# Nanobody substitutions against a bacterial RelE/ParE family toxin

The site on this type II toxin-antitoxin system RelE/ParE family toxin posed a problem of mixed chemistry. Its helices placed greasy side chains beside charged and polar ones, so a binder had to cover nonpolar surface without leaving polar groups unpartnered. All structures and outcomes here were computed, and none was tested experimentally.

Target sequence: MEWKSSAIRELKSLPKEVVPKITQIVGDLSANPYPHGVKKLSGSEHTFRIREGSYRVVYRITKSSSLIEITRIGHRKDVYVR

Starting nanobody: QVQLVESGGGLVQAGGSLRLSCAASGFDLSDFTIAWYRQAPGKEREWVAAISRRGGYARYADSVKGRFTISRDNAKNTVYLQMNSLKPEDTAVYYCNVNNFGYGFTFKSYWGQGTQVTVSA

Folding the sequences together gives this model.
């Protein structure tokens, strides 16, 4: 599993009480990349979104290596604008 | 102090089996998803398997699926990799890994020192 530098910065900017929860659900993607409630994002075959409360995690799966890359982490309102 | 120690590697003939162990100290493995990686000489480290925090989900690389089984014993603070039907291409140093999860104020990945697995033809 890899992280974009921007996704690490986004995680660090979240409220302190939220960070451990987000980190745990991201870690679980290593064992279960398609958890219950996952959505595939339009415009890409390999980009997915999961939710934890009001927060979203966007990740990509590289099919050739089964590599998971965390690309975005943010509040639903912030991710919705983009 | 967070520490991961791999063991159970060795020399084995093709078709043989080995069981690797990853023992953790300084933290509770039950809070973390654990992964196994391997690195052959002159190659990049590749992901092998991962097991969820409670053991309900396990995922395997295609190259090992059906031959390898990841399991955990949270009471022993240990994760296992049972490797069956071993092939020469499974020869590598095997590492267990816990990714950083914002534990305290640090974001770091924890790795063991590795255990060598050698599969002879």
């Amino acid at each position: 599993m890899e992280w974009k530098s921007s996704a690490i910065r986004e995680l660090k900017s979240l409220p302190k009480e939220v960070v451990p929860k987000i980190t745990q659900i991201v870690g679980d993607l290593s064992a279960n990349p398609y958890p219950h409630g996952v959505k595939k994002l339009s415009g890409s075959e390999h980009t997915f979104r999961i939710r934890e409360g009001s927060y979203r995690v966007v990740y990509r799966i590289t099919k050739s290596s089964s590599l998971i890359e965390i690309t975005r982490i943010g509040h639903r309102k912030d991710v919705y604008v983009r | 102090q967070v520490q991961l120690v791999e063991s159970g590697g060795g020399l084995v003939q093709a078709g043989g089996s080995l069981r690797l162990s990853c023992a953790a100290s300084g933290f509770d493995l039950s809070d973390f998803t654990i992964a196994w990686y391997r690195q052959a000489p002159g190659k990049e480290r590749e992901w092998v398997a991962a097991i969820s925090r409670r053991g309900g989900y396990a995922r395997y690389a295609d190259s090992v699926k059906g031959r390898f089984t990841i399991s955990r014993d949270n009471a022993k603070n240990t994760v296992y990799l049972q490797m069956n039907s071993l092939k020469p291409e499974d020869t590598a140093v095997y590492y267990c890994n816990v990714n950083n999860f914002g534990y305290g104020f640090t974001f770091k990945s924890y790795w063991g020192q590795g255990t060598q697995v050698t599969v002879s033809a």

Numbering runs sequentially along each chain, rather than by an antibody scheme. Substituted residues always belonged to the binder. Each design was built on and compared with the reference, meaning the best design so far, initially the starting nanobody.

## 1. R53→I/F101→Y

In CDR2, R53 formed a salt bridge with target D28 and a hydrogen bond with Q24. In CDR3, F101 lay against target T23 and bonded to it through its own backbone. The pair was predicted to impair binding, and no reliable pose emerged. Isoleucine cannot replace arginine's polar bonds, a plausible cost, though the tyrosine may have contributed.

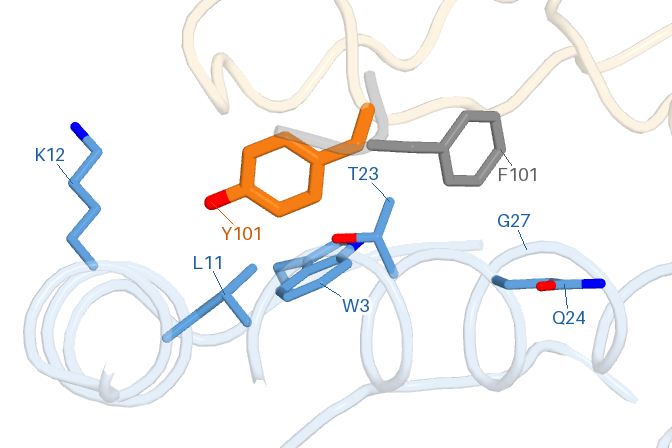
F101→Y near target T23 and Q24, with the old side chain gray, the new one orange and target residues blue. Dashes in these pictures mark polar contacts in a single prediction; the description keeps to bonds found in a majority of the models.

## 2. N99→E/G102→L

Both CDR3 residues were marginal: N99 grazed target M1, and G102 grazed V19. The design was predicted to improve binding greatly and became the reference. E99 rested against target S30 and L102 against T23. Binder R59 gained a hydrogen bond to the backbone of target S66, while R53 lost its bond to Q24. The longer side chains probably filled unused space, though their shares could not be separated.

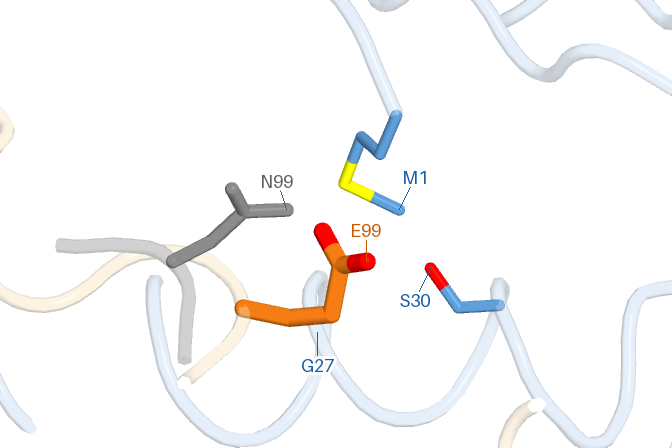
N99→E with target M1, G27 and S30.

## 3. T33→S/N100→G/K108→P

T33 in CDR1 touched target G27 and D28, hydrogen-bonding to both backbones and the D28 side chain. In CDR3, N100 bonded to target W3 and the T23 backbone, while K108 had no lasting contact. This design came out ahead in the prediction and became the reference, carrying all three substitutions forward.

S33 kept the bonds to D28, G100 only skimmed the target, and P108 made no stable contact. Binder R53 regained its bond to target Q24, and L102 now reached target I8 and L11. Smaller residues may have let the loops settle, with better nonpolar burial outweighing the lost bonds.

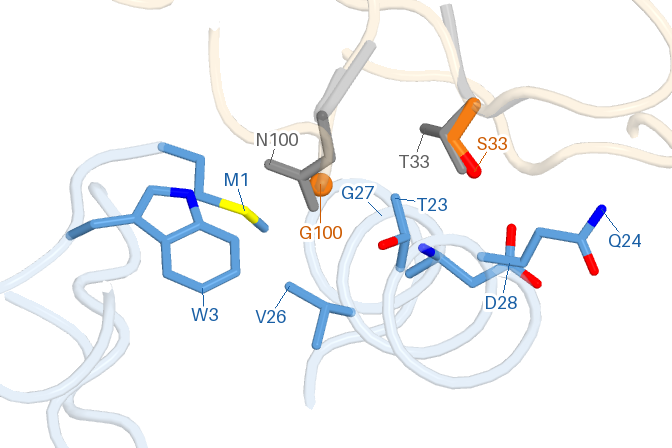
T33→S/N100→G with target W3, T23, G27 and D28.

## 4. S33→H/Y57→Q

S33 sat against target G27 and bonded to D28, while Y57 in CDR2 covered target A31 and N32. The substitutions were expected to reduce affinity sharply, and the complex could not be placed with confidence. Histidine may have crowded the helix, and glutamine lacked tyrosine's flat packing surface.

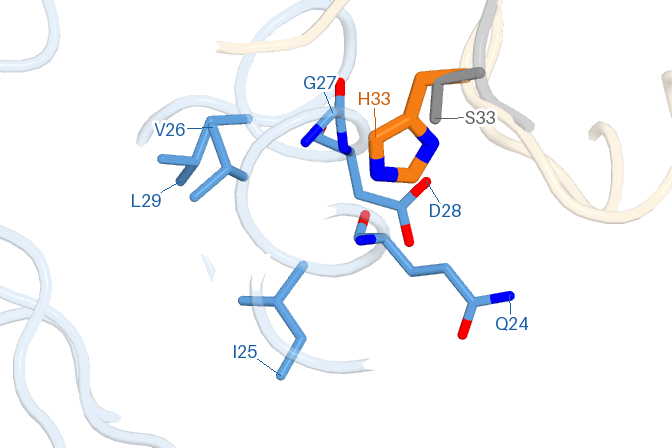
S33→H, laid onto the reference pose, near target G27 and D28.

## 5. S33→A/E99→L/L102→I

S33 bonded to target D28. In this reference, E99 bonded to target S30 and the M1 backbone, and L102 contacted target I8, L11 and K12. The prediction put the design far behind.

A33 and L99 still touched the helix but made no hydrogen bonds, and framework Y37 lost its bond to the backbone of target M1. I102 exchanged target K12 for W3. With much of the packing retained, the missing polar bonds seemed the likeliest cause.

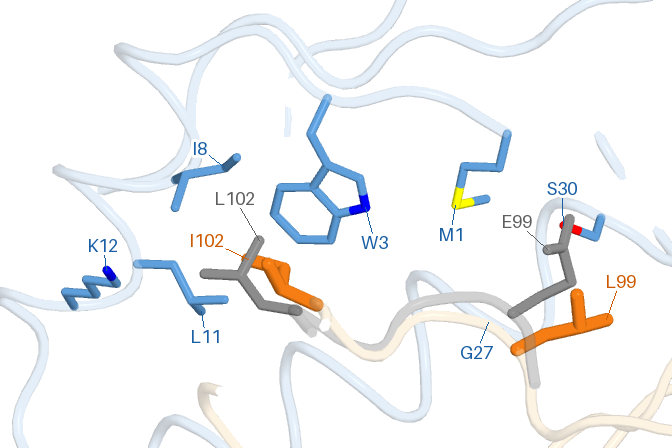
L102→I/E99→L with target M1, I8, L11 and S30.

## 6. R53→W/F101→G

R53 bonded to target Q24 and D28, despite the like charge of target K21 nearby, and F101 leaned on target T23. Binding was predicted to diminish greatly, with no dependable pose. Tryptophan offered no charge for the aspartate and glycine no side chain for packing, so either could have been responsible.

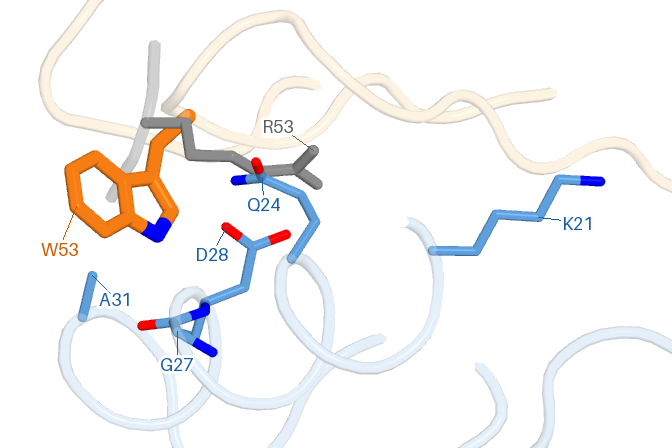
R53→W with target K21, Q24 and D28.

## 7. S52→R/F101→Y/F105→W

S52 in CDR2 brushed target D28 and A31. F101 met target T23, and F105 in CDR3 lay over target L11 and K12. This combination was predicted to impair binding severely, and its position on the target was uncertain. Every substitution added bulk, so crowding was a possible explanation.

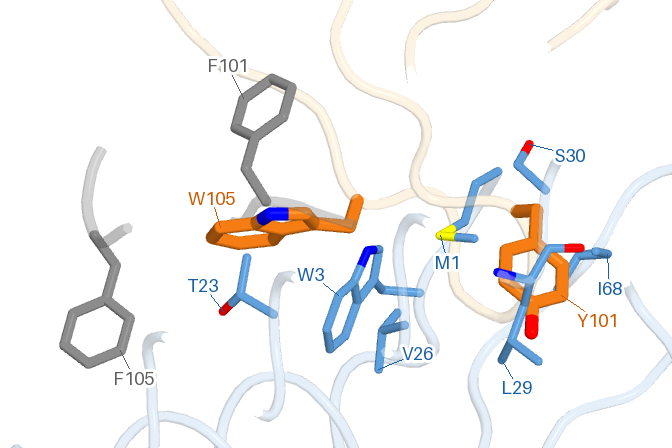
F105→W/F101→Y, laid onto the reference pose, with target W3, T23 and V26.

## 8. I51→L/R53→K/Y57→L

Within CDR2, I51 grazed target A31, R53 engaged target Q24 and D28, and Y57 covered target A31 and N32. A large reduction in affinity was expected.

L51 stayed marginal. K53 kept the salt bridge but lost target Q24, and L57 touched only N32. Binder S33 shifted its backbone-directed bond from target D28 to G27, and F105 lost target L11. Charge alone apparently could not preserve the arrangement supported by arginine's branched tip and the aromatic ring.

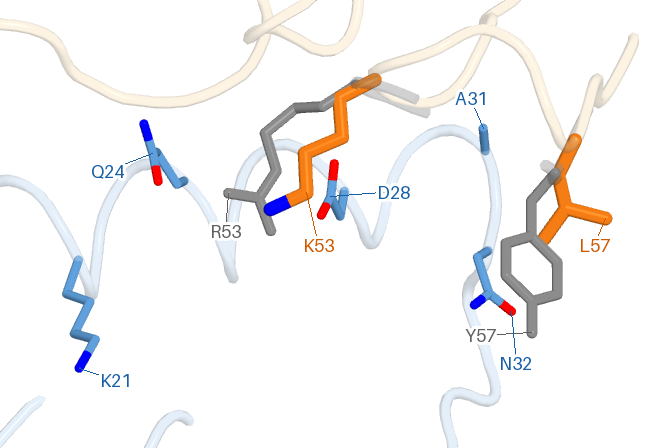
R53→K/Y57→L with target Q24, D28, A31 and N32.

## 9. S52→V/R53→Q/R59→I

S52 lay at the edge of target D28, with which R53 formed its salt bridge. R59, also in CDR2, bonded to the backbones of target S30 and S66 and touched A31 and P33. The design fell far behind in the prediction and yielded no trustworthy pose. Removing both arginines probably sacrificed too much of CDR2's polar attachment.

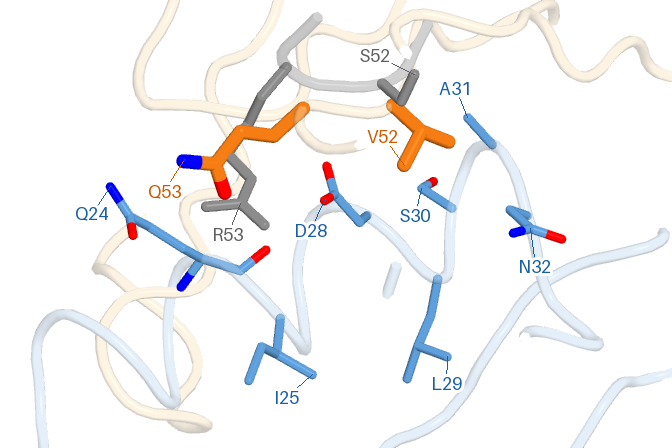
R53→Q/S52→V, laid onto the reference pose, near target Q24, D28 and A31.

## 10. S33→L/F101→Y/F105→L

The original residues met target G27 and D28 (S33), T23 (F101), and L11 and K12 (F105). The changes were predicted to diminish binding markedly, leaving the pose unresolved. Leucine at 33 put nonpolar bulk where a hydroxyl had partnered an aspartate, a likely penalty that could not be separated from the CDR3 changes.

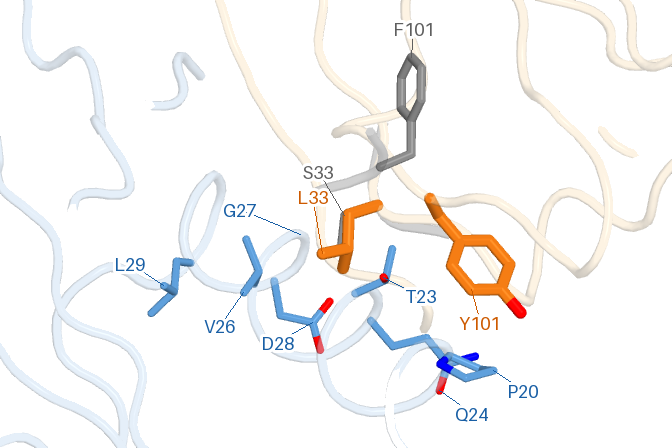
S33→L/F101→Y, laid onto the reference pose, with target T23, G27 and D28.

## 11. Y57→F/E99→N

Y57 rested on target A31 and N32, and E99 bonded to target M1 and S30. The design came out behind in the prediction.

F57 kept the ring's contacts, whereas N99 only skimmed target G27 and S30. Binder S33 traded its bonds to target D28 for the G27 backbone, and R59 lost target S66. Binder F107 gained packing against target L11 and K12. The shorter reach of asparagine seemed a likelier cause than the missing tyrosine hydroxyl.

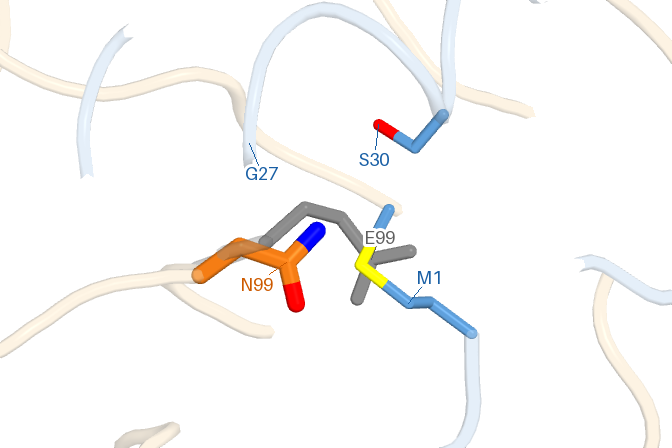
E99→N with target M1, G27 and S30.

## 12. D31→F/S33→P/Y57→K

The backbone of D31 in CDR1 bonded to target Q24, S33 bonded to target D28, and Y57 covered target A31 and N32. Affinity was expected to drop steeply, and no convincing complex was obtained. Proline, lacking both a hydroxyl and a backbone NH, may have disrupted CDR1, while lysine removed the ring at 57.

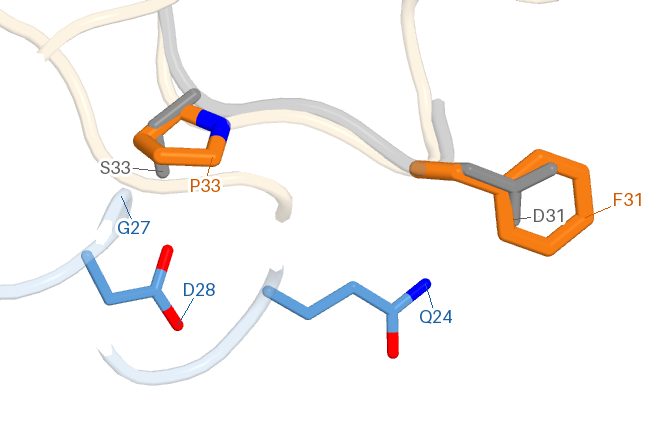
S33→P/D31→F, laid onto the reference pose, with target Q24, G27 and D28.

## 13. S33→N/E99→L

S33 and E99 flanked target G27, bonding to target D28 and to M1 and S30, respectively. Replacing them was predicted to impair binding heavily, and the pose was unreliable. Leucine could not make glutamate's hydrogen bonds, and asparagine, although polar, may have fitted poorly in serine's place.

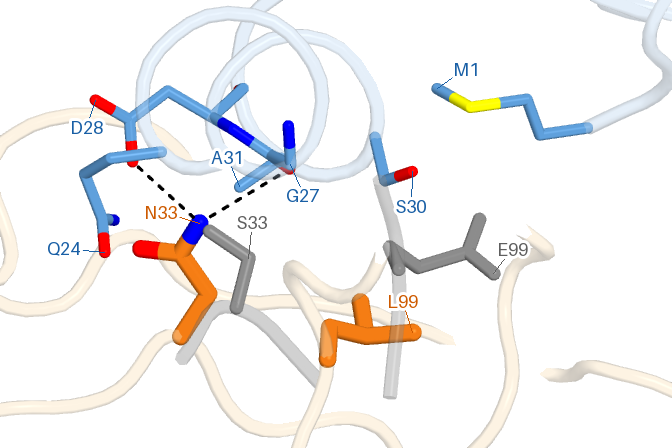
S33→N/E99→L with target M1, G27, D28 and S30.

## 14. S33→R/G100→H/F105→Y

S33 adjoined target G27 and D28, G100 lightly touched target W3, T23 and their neighbors, and F105 contacted target L11 and K12. The prediction left this design far behind, without a credible pose. Arginine could in principle pair with the aspartate, but large residues at 33 and 100 probably lacked room.

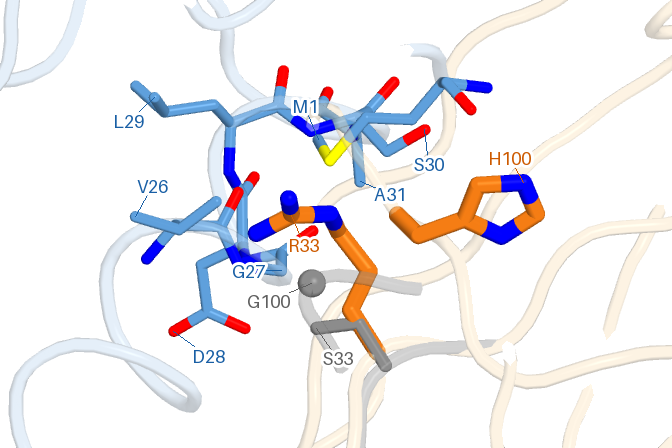
S33→R/G100→H, laid onto the reference pose, near target V26, G27 and D28.

## 15. Y57→G/E99→L/L102→I

Y57 covered target A31 and N32, E99 bonded to target M1 and S30, and L102 met target I8, L11 and K12. Binding was predicted to diminish greatly, and no firm pose was found. The same CDR3 pair had retained a pose in design 5, which hinted that deleting the ring at 57 added to the damage.

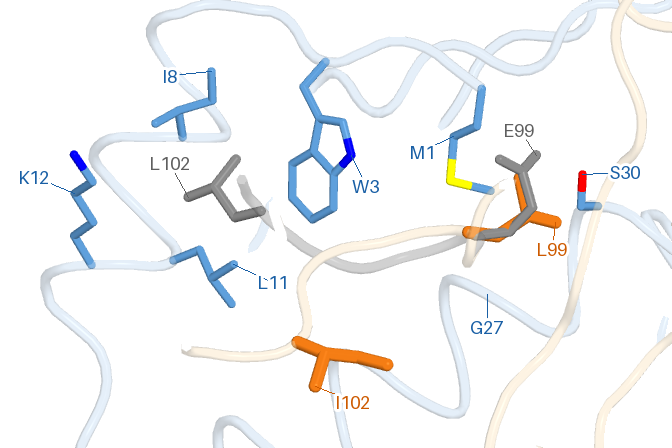
E99→L/L102→I, laid onto the reference pose, with target M1, I8, L11 and S30.

## 16. S33→Y/R53→Y/T106→M

S33 and R53 both bonded to target D28, while T106 in CDR3 touched target T23. The set was expected to reduce affinity drastically, and its placement remained doubtful. The tyrosines likely crowded the aspartate while removing its countercharge. Methionine's effect was unclear.

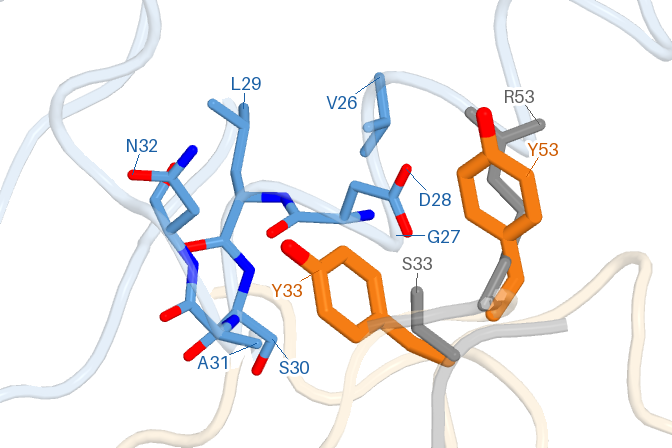
R53→Y/S33→Y, laid onto the reference pose, near target G27, D28 and A31.

## 17. A50→G/F105→L

A50 in CDR2 nestled against target S30 and A31, and F105 spanned target L11 and K12. This pair finished far behind in the prediction. G50 made only glancing contact, L105 kept just target K12, and binder L102 lost its contact with that lysine. Trimming both side chains probably loosened packing in separate parts of the site.

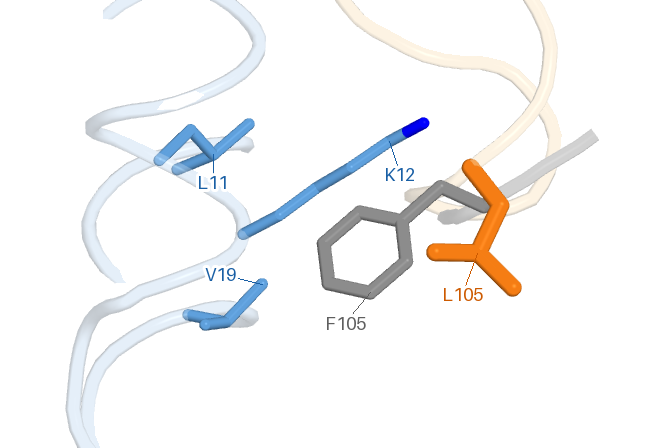
F105→L with target L11, K12 and V19.

## 18. S33→T/A50→L/A58→F

S33 bonded to target D28, A50 fitted against target S30 and A31, and A58 in CDR2 grazed target A31. A severe impairment of binding was predicted, with no well-defined pose. Threonine had been accommodated at 33 in earlier references, so the added bulk at 50 or 58 was the more plausible cause.

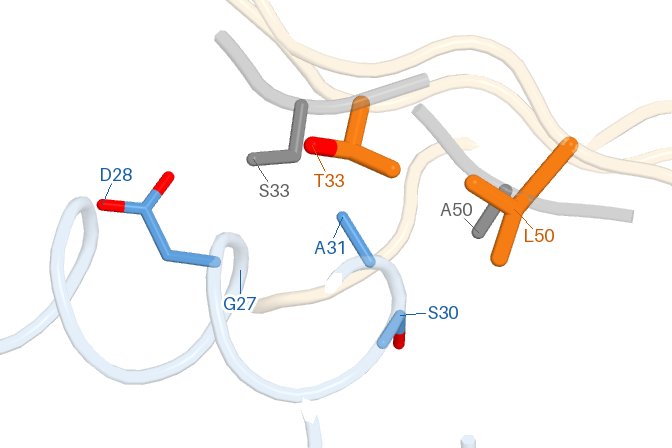
S33→T/A50→L with target G27, D28, S30 and A31.

## What the predictions favored

Design 3 was the best overall. It carried T33→S/N99→E/N100→G/G102→L/K108→P, had a confidently modelled interface, and came out far ahead of the starting nanobody in the prediction.

Final nanobody: QVQLVESGGGLVQAGGSLRLSCAASGFDLSDFSIAWYRQAPGKEREWVAAISRRGGYARYADSVKGRFTISRDNAKNTVYLQMNSLKPEDTAVYYCNVEGFLYGFTFPSYWGQGTQVTVSA

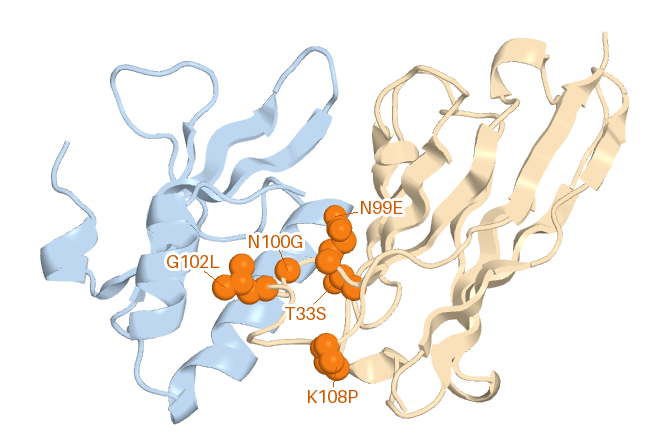
The final complex, with the target pale blue, the binder pale orange and side chains that differ from the start as orange spheres.

Because substitutions always came in groups, the preferences at individual positions remained inferences. Around target Q24 and D28, the predictions favored arginine at binder position 53 and a small hydroxyl-bearing residue at 33. Near target M1 and S30, they favored glutamate's reach and hydrogen bonding at 99, supported by framework Y37, with R59 bonding to the backbones of target S30 and S66.

The favored packing came from binder L102 and F105 over target L11 and K12, F101 and T106 against target T23, and A50 and an aromatic ring at 57 around target A31. Glycine at 100 appeared to suit the close approach to the target. On this evidence, the changes to avoid were bulk at 33, 50 or 100, replacement of the CDR2 arginines, a nonpolar or shorter residue at 99, and loss of the rings at 57, 101 or 105.